# Mutations in a minibinder against an Actinomycetes NUDIX domain-containing protein

Target, a NUDIX domain-containing protein from Actinomycetes (possibly a single domain of it): MDVPFSTDPPPDELITNIHVVCFVDDRIVLCRDDRDAWLVPGGTREAGEAIEDCVIRELREEAGARLAGPLRWLGAHYATSDRPTPYREWQPHPHKAWLWCSAEVVLGGAPTNPDDAEQILEVRAWPFDEAIRLAATDGAHMAELLGLAAELRGAG

Starting design, an 87-residue minibinder: MSELSPEAREAKEEFRRELEERRARGDDSPAGRGSTFIFLEINLDELKAAGVPNEKIQELKDYIRELHRGDDYEEKLEAIIQFLERL

Co-folded model of the target and the binder:
Amino acid sequence: MDVPFSTDPPPDELITNIHVVCFVDDRIVLCRDDRDAWLVPGGTREAGEAIEDCVIRELREEAGARLAGPLRWLGAHYATSDRPTPYREWQPHPHKAWLWCSAEVVLGGAPTNPDDAEQILEVRAWPFDEAIRLAATDGAHMAELLGLAAELRGAG
Amino acid sequence: MSELSPEAREAKEEFRRELEERRARGDDSPAGRGSTFIFLEINLDELKAAGVPNEKIQELKDYIRELHRGDDYEEKLEAIIQFLERL
């Protein structure tokens, strides 16, 4: 299975997962879980859920955050399954996309920490270089995506 | 001591098989490792969807996090394959 990244927008119906690089002033919001990893908020789109509603829900659940501006496109990973049927019957199959976007946000509360989701112990906005370094401990691809988001924000 | 459902067992075997195929390609370049990291995240989500218990998902995340550190890549990739076999 190849999982190419593309800046071309995926069709809405292919988007199954959404992650959001969140900016507060000159900082990036990361969420620390109970295993001491600093994560970008996001997760699995629910059945019938609009993209923005998924973002709003994920930001509330994991970051205690609210959108302060429009979603901005970064790109998506595209995947194709070899299975005859999906594990989640409401999800697109055999093609799906994992969307990455960014947004300006405001922090205003604690993560809700539902039992079946990531348990977030701390939410903090970090300077760009520190956020990128922290995200890299959860994978170099995470640091690259944060870098892209910061570059695109500065360009426009 | 839960055993996996038939659907979850199928999911983990498919994940293991595809990961072994990727390892056999031997693409250890930065682009090849990046592709593998995304592949791992997508298949982790498919294990969740297939009903693999959250405790096992979190253990697997720990192995994947070790792989992201970049050192001992082949050994750590093998550790993930072995975890999937035991799952």

The site combined the target's strand residues His77, Ala79, Lys96 and Trp98 with its N-terminus, the loop bearing Tyr87 and Arg88, and patches around Arg35 and His141. Binder helix 2 supplied most of the hydrophobic contacts, while helices 1 and 3 contributed mainly charged side chains. All structures and binding outcomes described here were predicted by computation, and none was measured.

## 1. I38L and H68F

Introduced into the starting design, I38L and H68F produced a loss in predicted binding. Leu38, in binder helix 2, still met target Val3 and His77 but exchanged His141 for Trp98. In helix 3, Phe68 lacked the ring nitrogens of histidine and lost the hydrogen bond to the backbone of target Asp138. The starting design remained the incumbent, the best design so far.

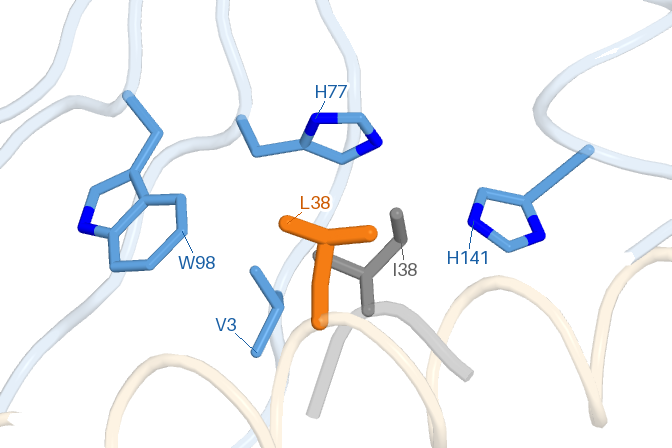
I38L (old side chain gray, new orange) with target Val3, His77, Trp98 and His141 (blue). Here and below, any dashes link polar atoms that lie close in one sampled model; the text goes by what most predictions agree on, which may be fewer bonds.

## 2. F37L and E41V

The modelled interaction of the F37L/E41V variant lost much strength against the incumbent. Binder Phe37 and Glu41, both in helix 2, had rested against target His141 and Trp98, respectively. The variant could not be placed reliably on the target, leaving the cause unclear, and was dropped.

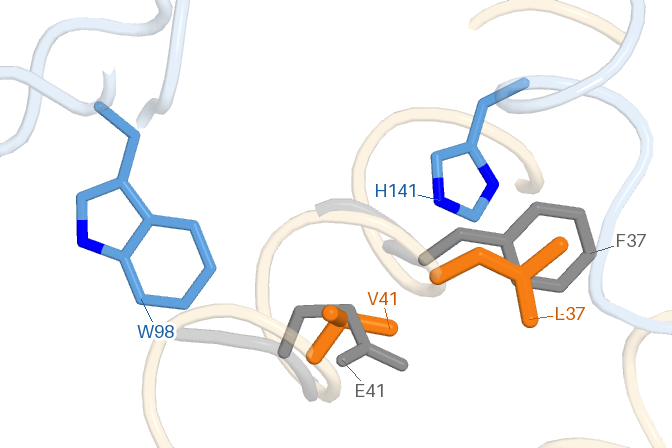
E41V and F37L, laid onto the earlier design's pose, with target Trp98 and His141.

## 3. A49I and Q58E

The A49I/Q58E variant's predicted affinity rose far above the incumbent's. Binder Ala49, in helix 2, had touched only target Arg88, whereas the larger Ile49 also reached Trp90 and Gln91 and made a backbone hydrogen bond to Arg88. In helix 3, Glu58 turned a marginal contact into a salt bridge and backbone hydrogen bond with target Arg35. Fuller packing, charge pairing or both plausibly helped, and the variant became the incumbent.

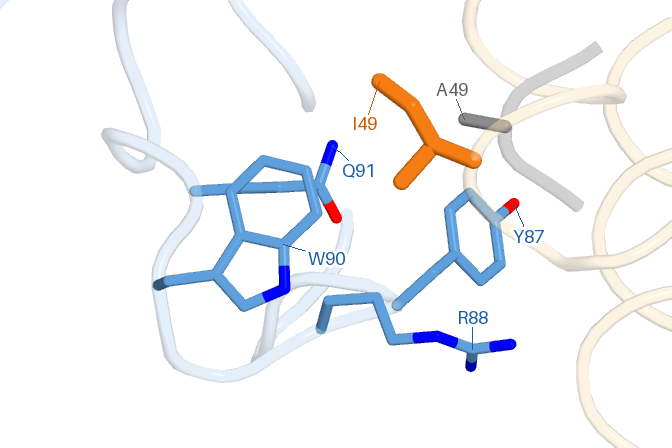
A49I with target Tyr87, Arg88, Trp90 and Gln91.

## 4. R22D and K61H

Introduced into the new incumbent, R22D and K61H produced a large loss in computed binding and were discarded. Binder Arg22, in helix 1, had hydrogen-bonded to the backbone of target Met1, but Asp22 found no stable partner. In helix 3, His61 lost the lysine's salt bridge to target Glu118. The binder also shifted on the site.

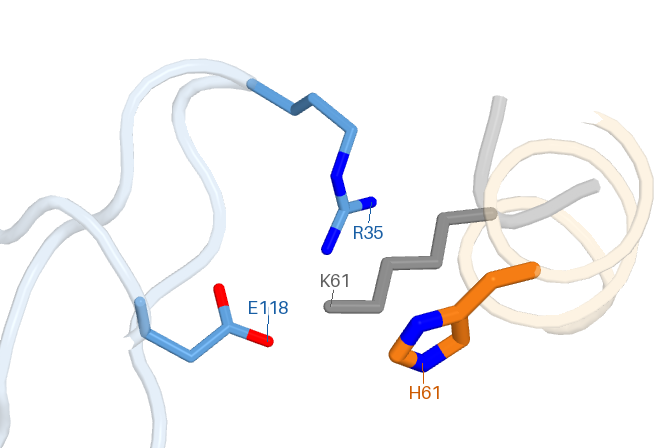
K61H with target Arg35 and Glu118.

## 5. E10R and E46Q

The predicted interaction of the E10R/E46Q variant weakened sharply, so the incumbent stood. Binder Glu10 (helix 1) and Glu46 (helix 2) had formed salt bridges with target Arg83 and Lys96, respectively. Reversing one charge and neutralizing the other probably spoiled this complementarity, although no dependable bound arrangement emerged to confirm it.

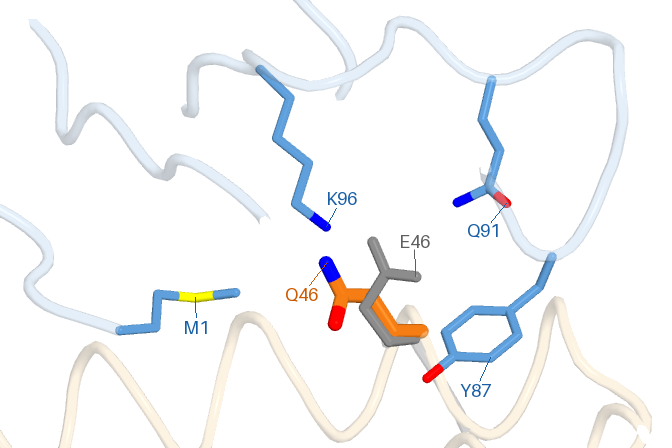
E46Q, laid onto the earlier design's pose, with target Met1, Tyr87, Gln91 and Lys96.

## 6. F37V and K61E

The F37V/K61E variant's expected affinity sank far below the incumbent's, and it was set aside. Binder Phe37 had covered target Asp138, Gly139 and His141, while binder Lys61 had paired with target Glu118. The new placement was uncertain, but valine offered less surface, and glutamate may have repelled Glu118.

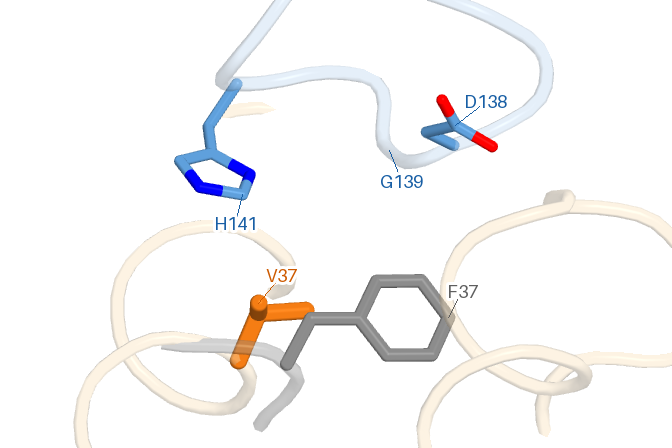
F37V with target Asp138, Gly139 and His141.

## 7. F37G and I38L

Together, F37G and I38L produced a large loss in modelled binding, and neither was kept. Without a side chain, binder Gly37 only grazed target His141, and binder Leu38 again lost that contact. The binder moved, possibly because both neighbors had loosened their hold on the same histidine.

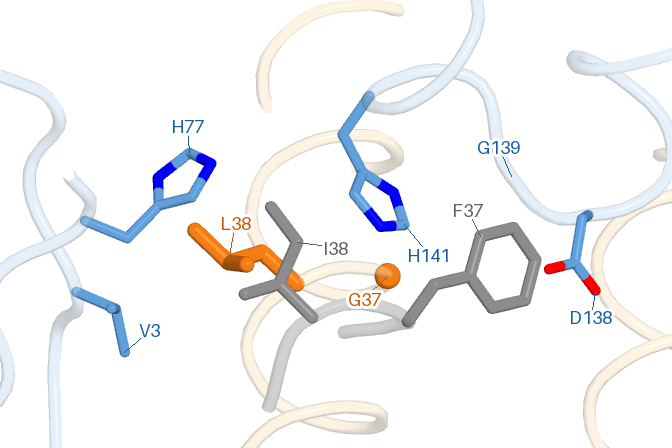
I38L and F37G with target Val3, His77, Asp138, Gly139 and His141.

## 8. F39T and A50V

The computed interaction of the F39T/A50V variant was far weaker than that of the incumbent, which stayed. In helix 2, binder Phe39 had contacted target Met1, and binder Ala50 had nestled against target Tyr87, with a backbone hydrogen bond to Arg88. Valine may have crowded that loop, but the complex was too uncertain to tell.

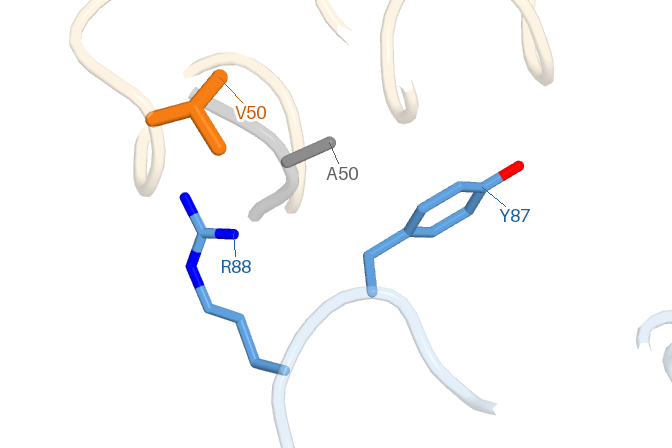
A50V, laid onto the earlier design's pose, with target Tyr87 and Arg88.

## 9. N43R and D62N

The N43R/D62N variant's predicted affinity fell below the incumbent's, and it was not retained. Binder position 43, in helix 2, remained peripheral. In helix 3, neutral Asn62 reduced a salt bridge with target Arg35 to a hydrogen bond. This may have contributed, though packing also changed at binder Ile38 and Ile42.

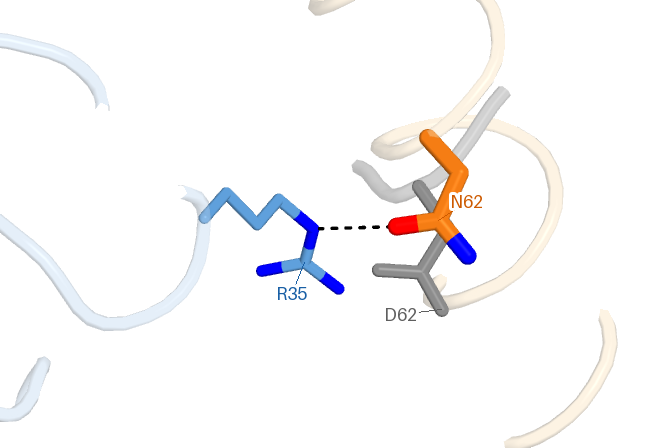
D62N with target Arg35.

## 10. E10R and I42F

Introduced into the incumbent, E10R and I42F produced a large loss in predicted binding, and the pair was rejected. Binder Ile42, in helix 2, had lain against target Val3, Ala79 and Trp98. No reliable complex was obtained. Variant 5, which also put arginine opposite target Arg83, had behaved likewise, casting suspicion on E10R without isolating it.

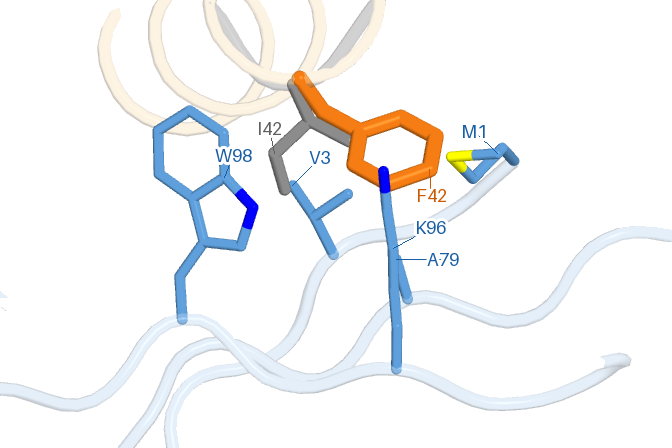
I42F, laid onto the earlier design's pose, with target Met1, Val3, Ala79, Lys96 and Trp98.

## 11. R22L and I49S

The modelled interaction of the R22L/I49S variant lost strength against the incumbent, which was kept. Binder Leu22 could not reproduce the arginine's hydrogen bond to target Met1. The small, polar Ser49 hydrogen-bonded to target Arg88 and touched Tyr87 but gave up Trp90 and Gln91, apparently a poor exchange.

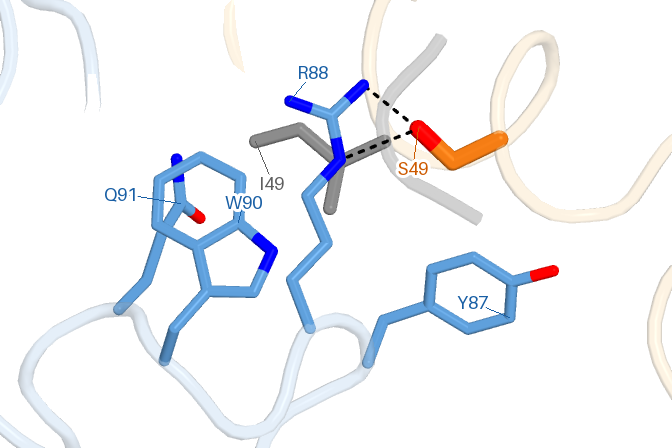
I49S with target Tyr87, Arg88, Trp90 and Gln91.

## 12. A11D and R22I

The A11D/R22I variant's computed affinity dropped below the incumbent's, and it went no further. In helix 1, binder Asp11 traded contact with target Tyr87 for a salt bridge to Arg83, while binder Ile22 only brushed target Met1. Binder Ile49 also lost target Trp90. The new charge pair seemingly did not offset these losses.

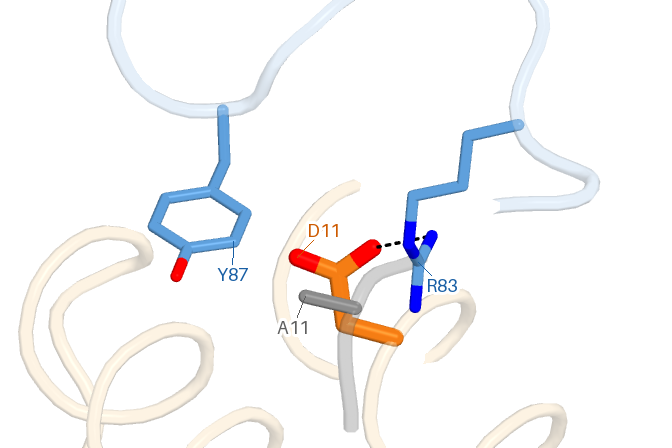
A11D with target Arg83 and Tyr87.

## 13. I49A and R65H

Combined, I49A and R65H produced a large loss in expected binding and were discarded. Restoring binder Ala49 removed the contacts with target Trp90 and Gln91. In helix 3, Arg65 had spanned target Arg35, Asp36 and Ala37 and formed a salt bridge with Asp138. The shorter, largely neutral histidine retained only Arg35.

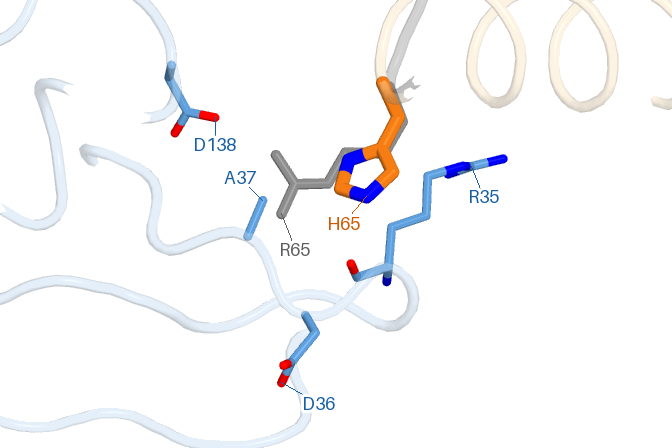
R65H with target Arg35, Asp36, Ala37 and Asp138.

## 14. G34A and I42F

The predicted interaction of the G34A/I42F variant gained strength over the incumbent, which it replaced. Binder Ala34 added a methyl group against target His141 and may have steadied helix 2. Binder Phe42 kept target Val3, Ala79 and Trp98, and its broader ring also reached His77 and Lys96. The loss in variant 10 therefore probably reflected E10R, or a need for Ala34 alongside Phe42.

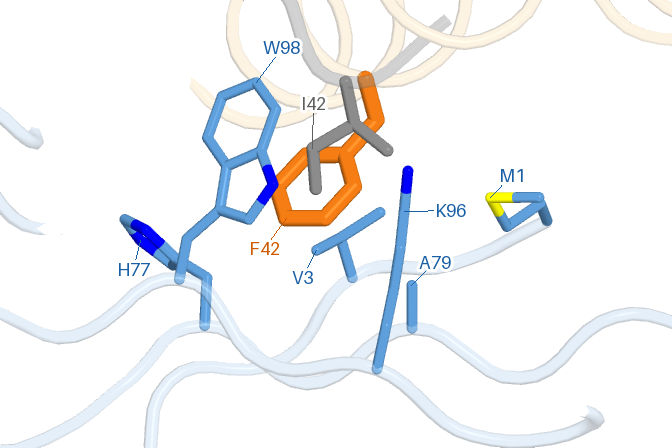
I42F with target Met1, Val3, His77, Ala79, Lys96 and Trp98.

## 15. F37S and F39L

The F37S/F39L variant's predicted affinity stayed about level with the incumbent's, and it was not adopted. Binder Ser37 still contacted target Gly139 and His141 and hydrogen-bonded to His141 and the Ala140 backbone, perhaps compensating for the missing ring. Binder Leu39 scarcely reached target Met1. Neither phenylalanine appeared essential in this background.

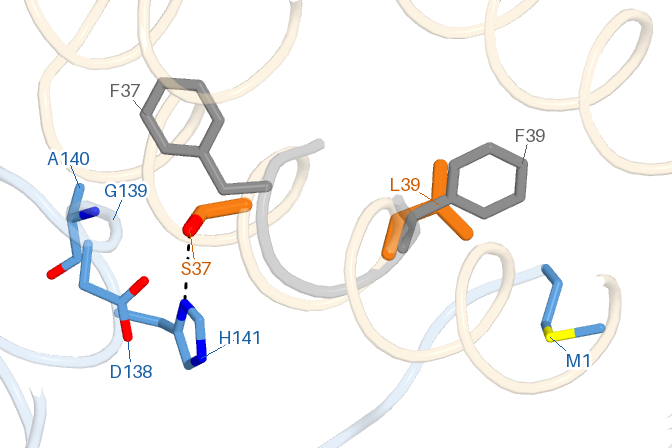
F37S and F39L with target Met1, Asp138, Gly139, Ala140 and His141.

## Final design and target preferences

Variant 14 was the best overall. It carried G34A, I42F, A49I and Q58E, and was predicted to bind far better than the starting design, with a confidently modelled interface.

Final sequence: MSELSPEAREAKEEFRRELEERRARGDDSPAGRASTFIFLEFNLDELKIAGVPNEKIEELKDYIRELHRGDDYEEKLEAIIQFLERL

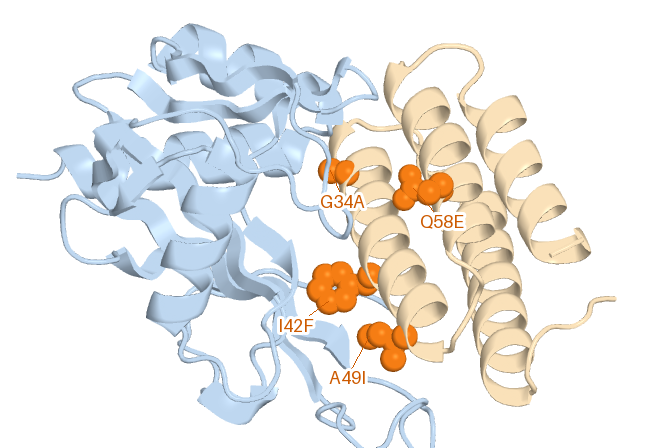
The final complex, with the target pale blue, the binder pale orange and side chains differing from the start as orange spheres.

The predictions favored a well-filled hydrophobic face on binder helix 2: Ile38 and Phe42 over target Val3 and the strands, Ala34 against target His141, and bulky Ile49 with small Ala50 at the target's Arg88 loop. Binder position 37 accommodated phenylalanine or a hydrogen-bonding serine. Around this face, they favored complementary charges: binder Glu10 with target Arg83, Asp45 and Glu46 with target Lys96, Glu58 and Asp62 with target Arg35, Arg22 and Arg25 with target Asp2, Lys61 with target Glu118, and Arg65 with target Asp138.

The predictions disfavored variants that neutralized or reversed the tested charges, shrank binder position 49, or carried Leu38, Val41, Val50 or Phe68, or leucine, valine or glycine at position 37. Because mutations always came in pairs, each single-position preference remained an inference.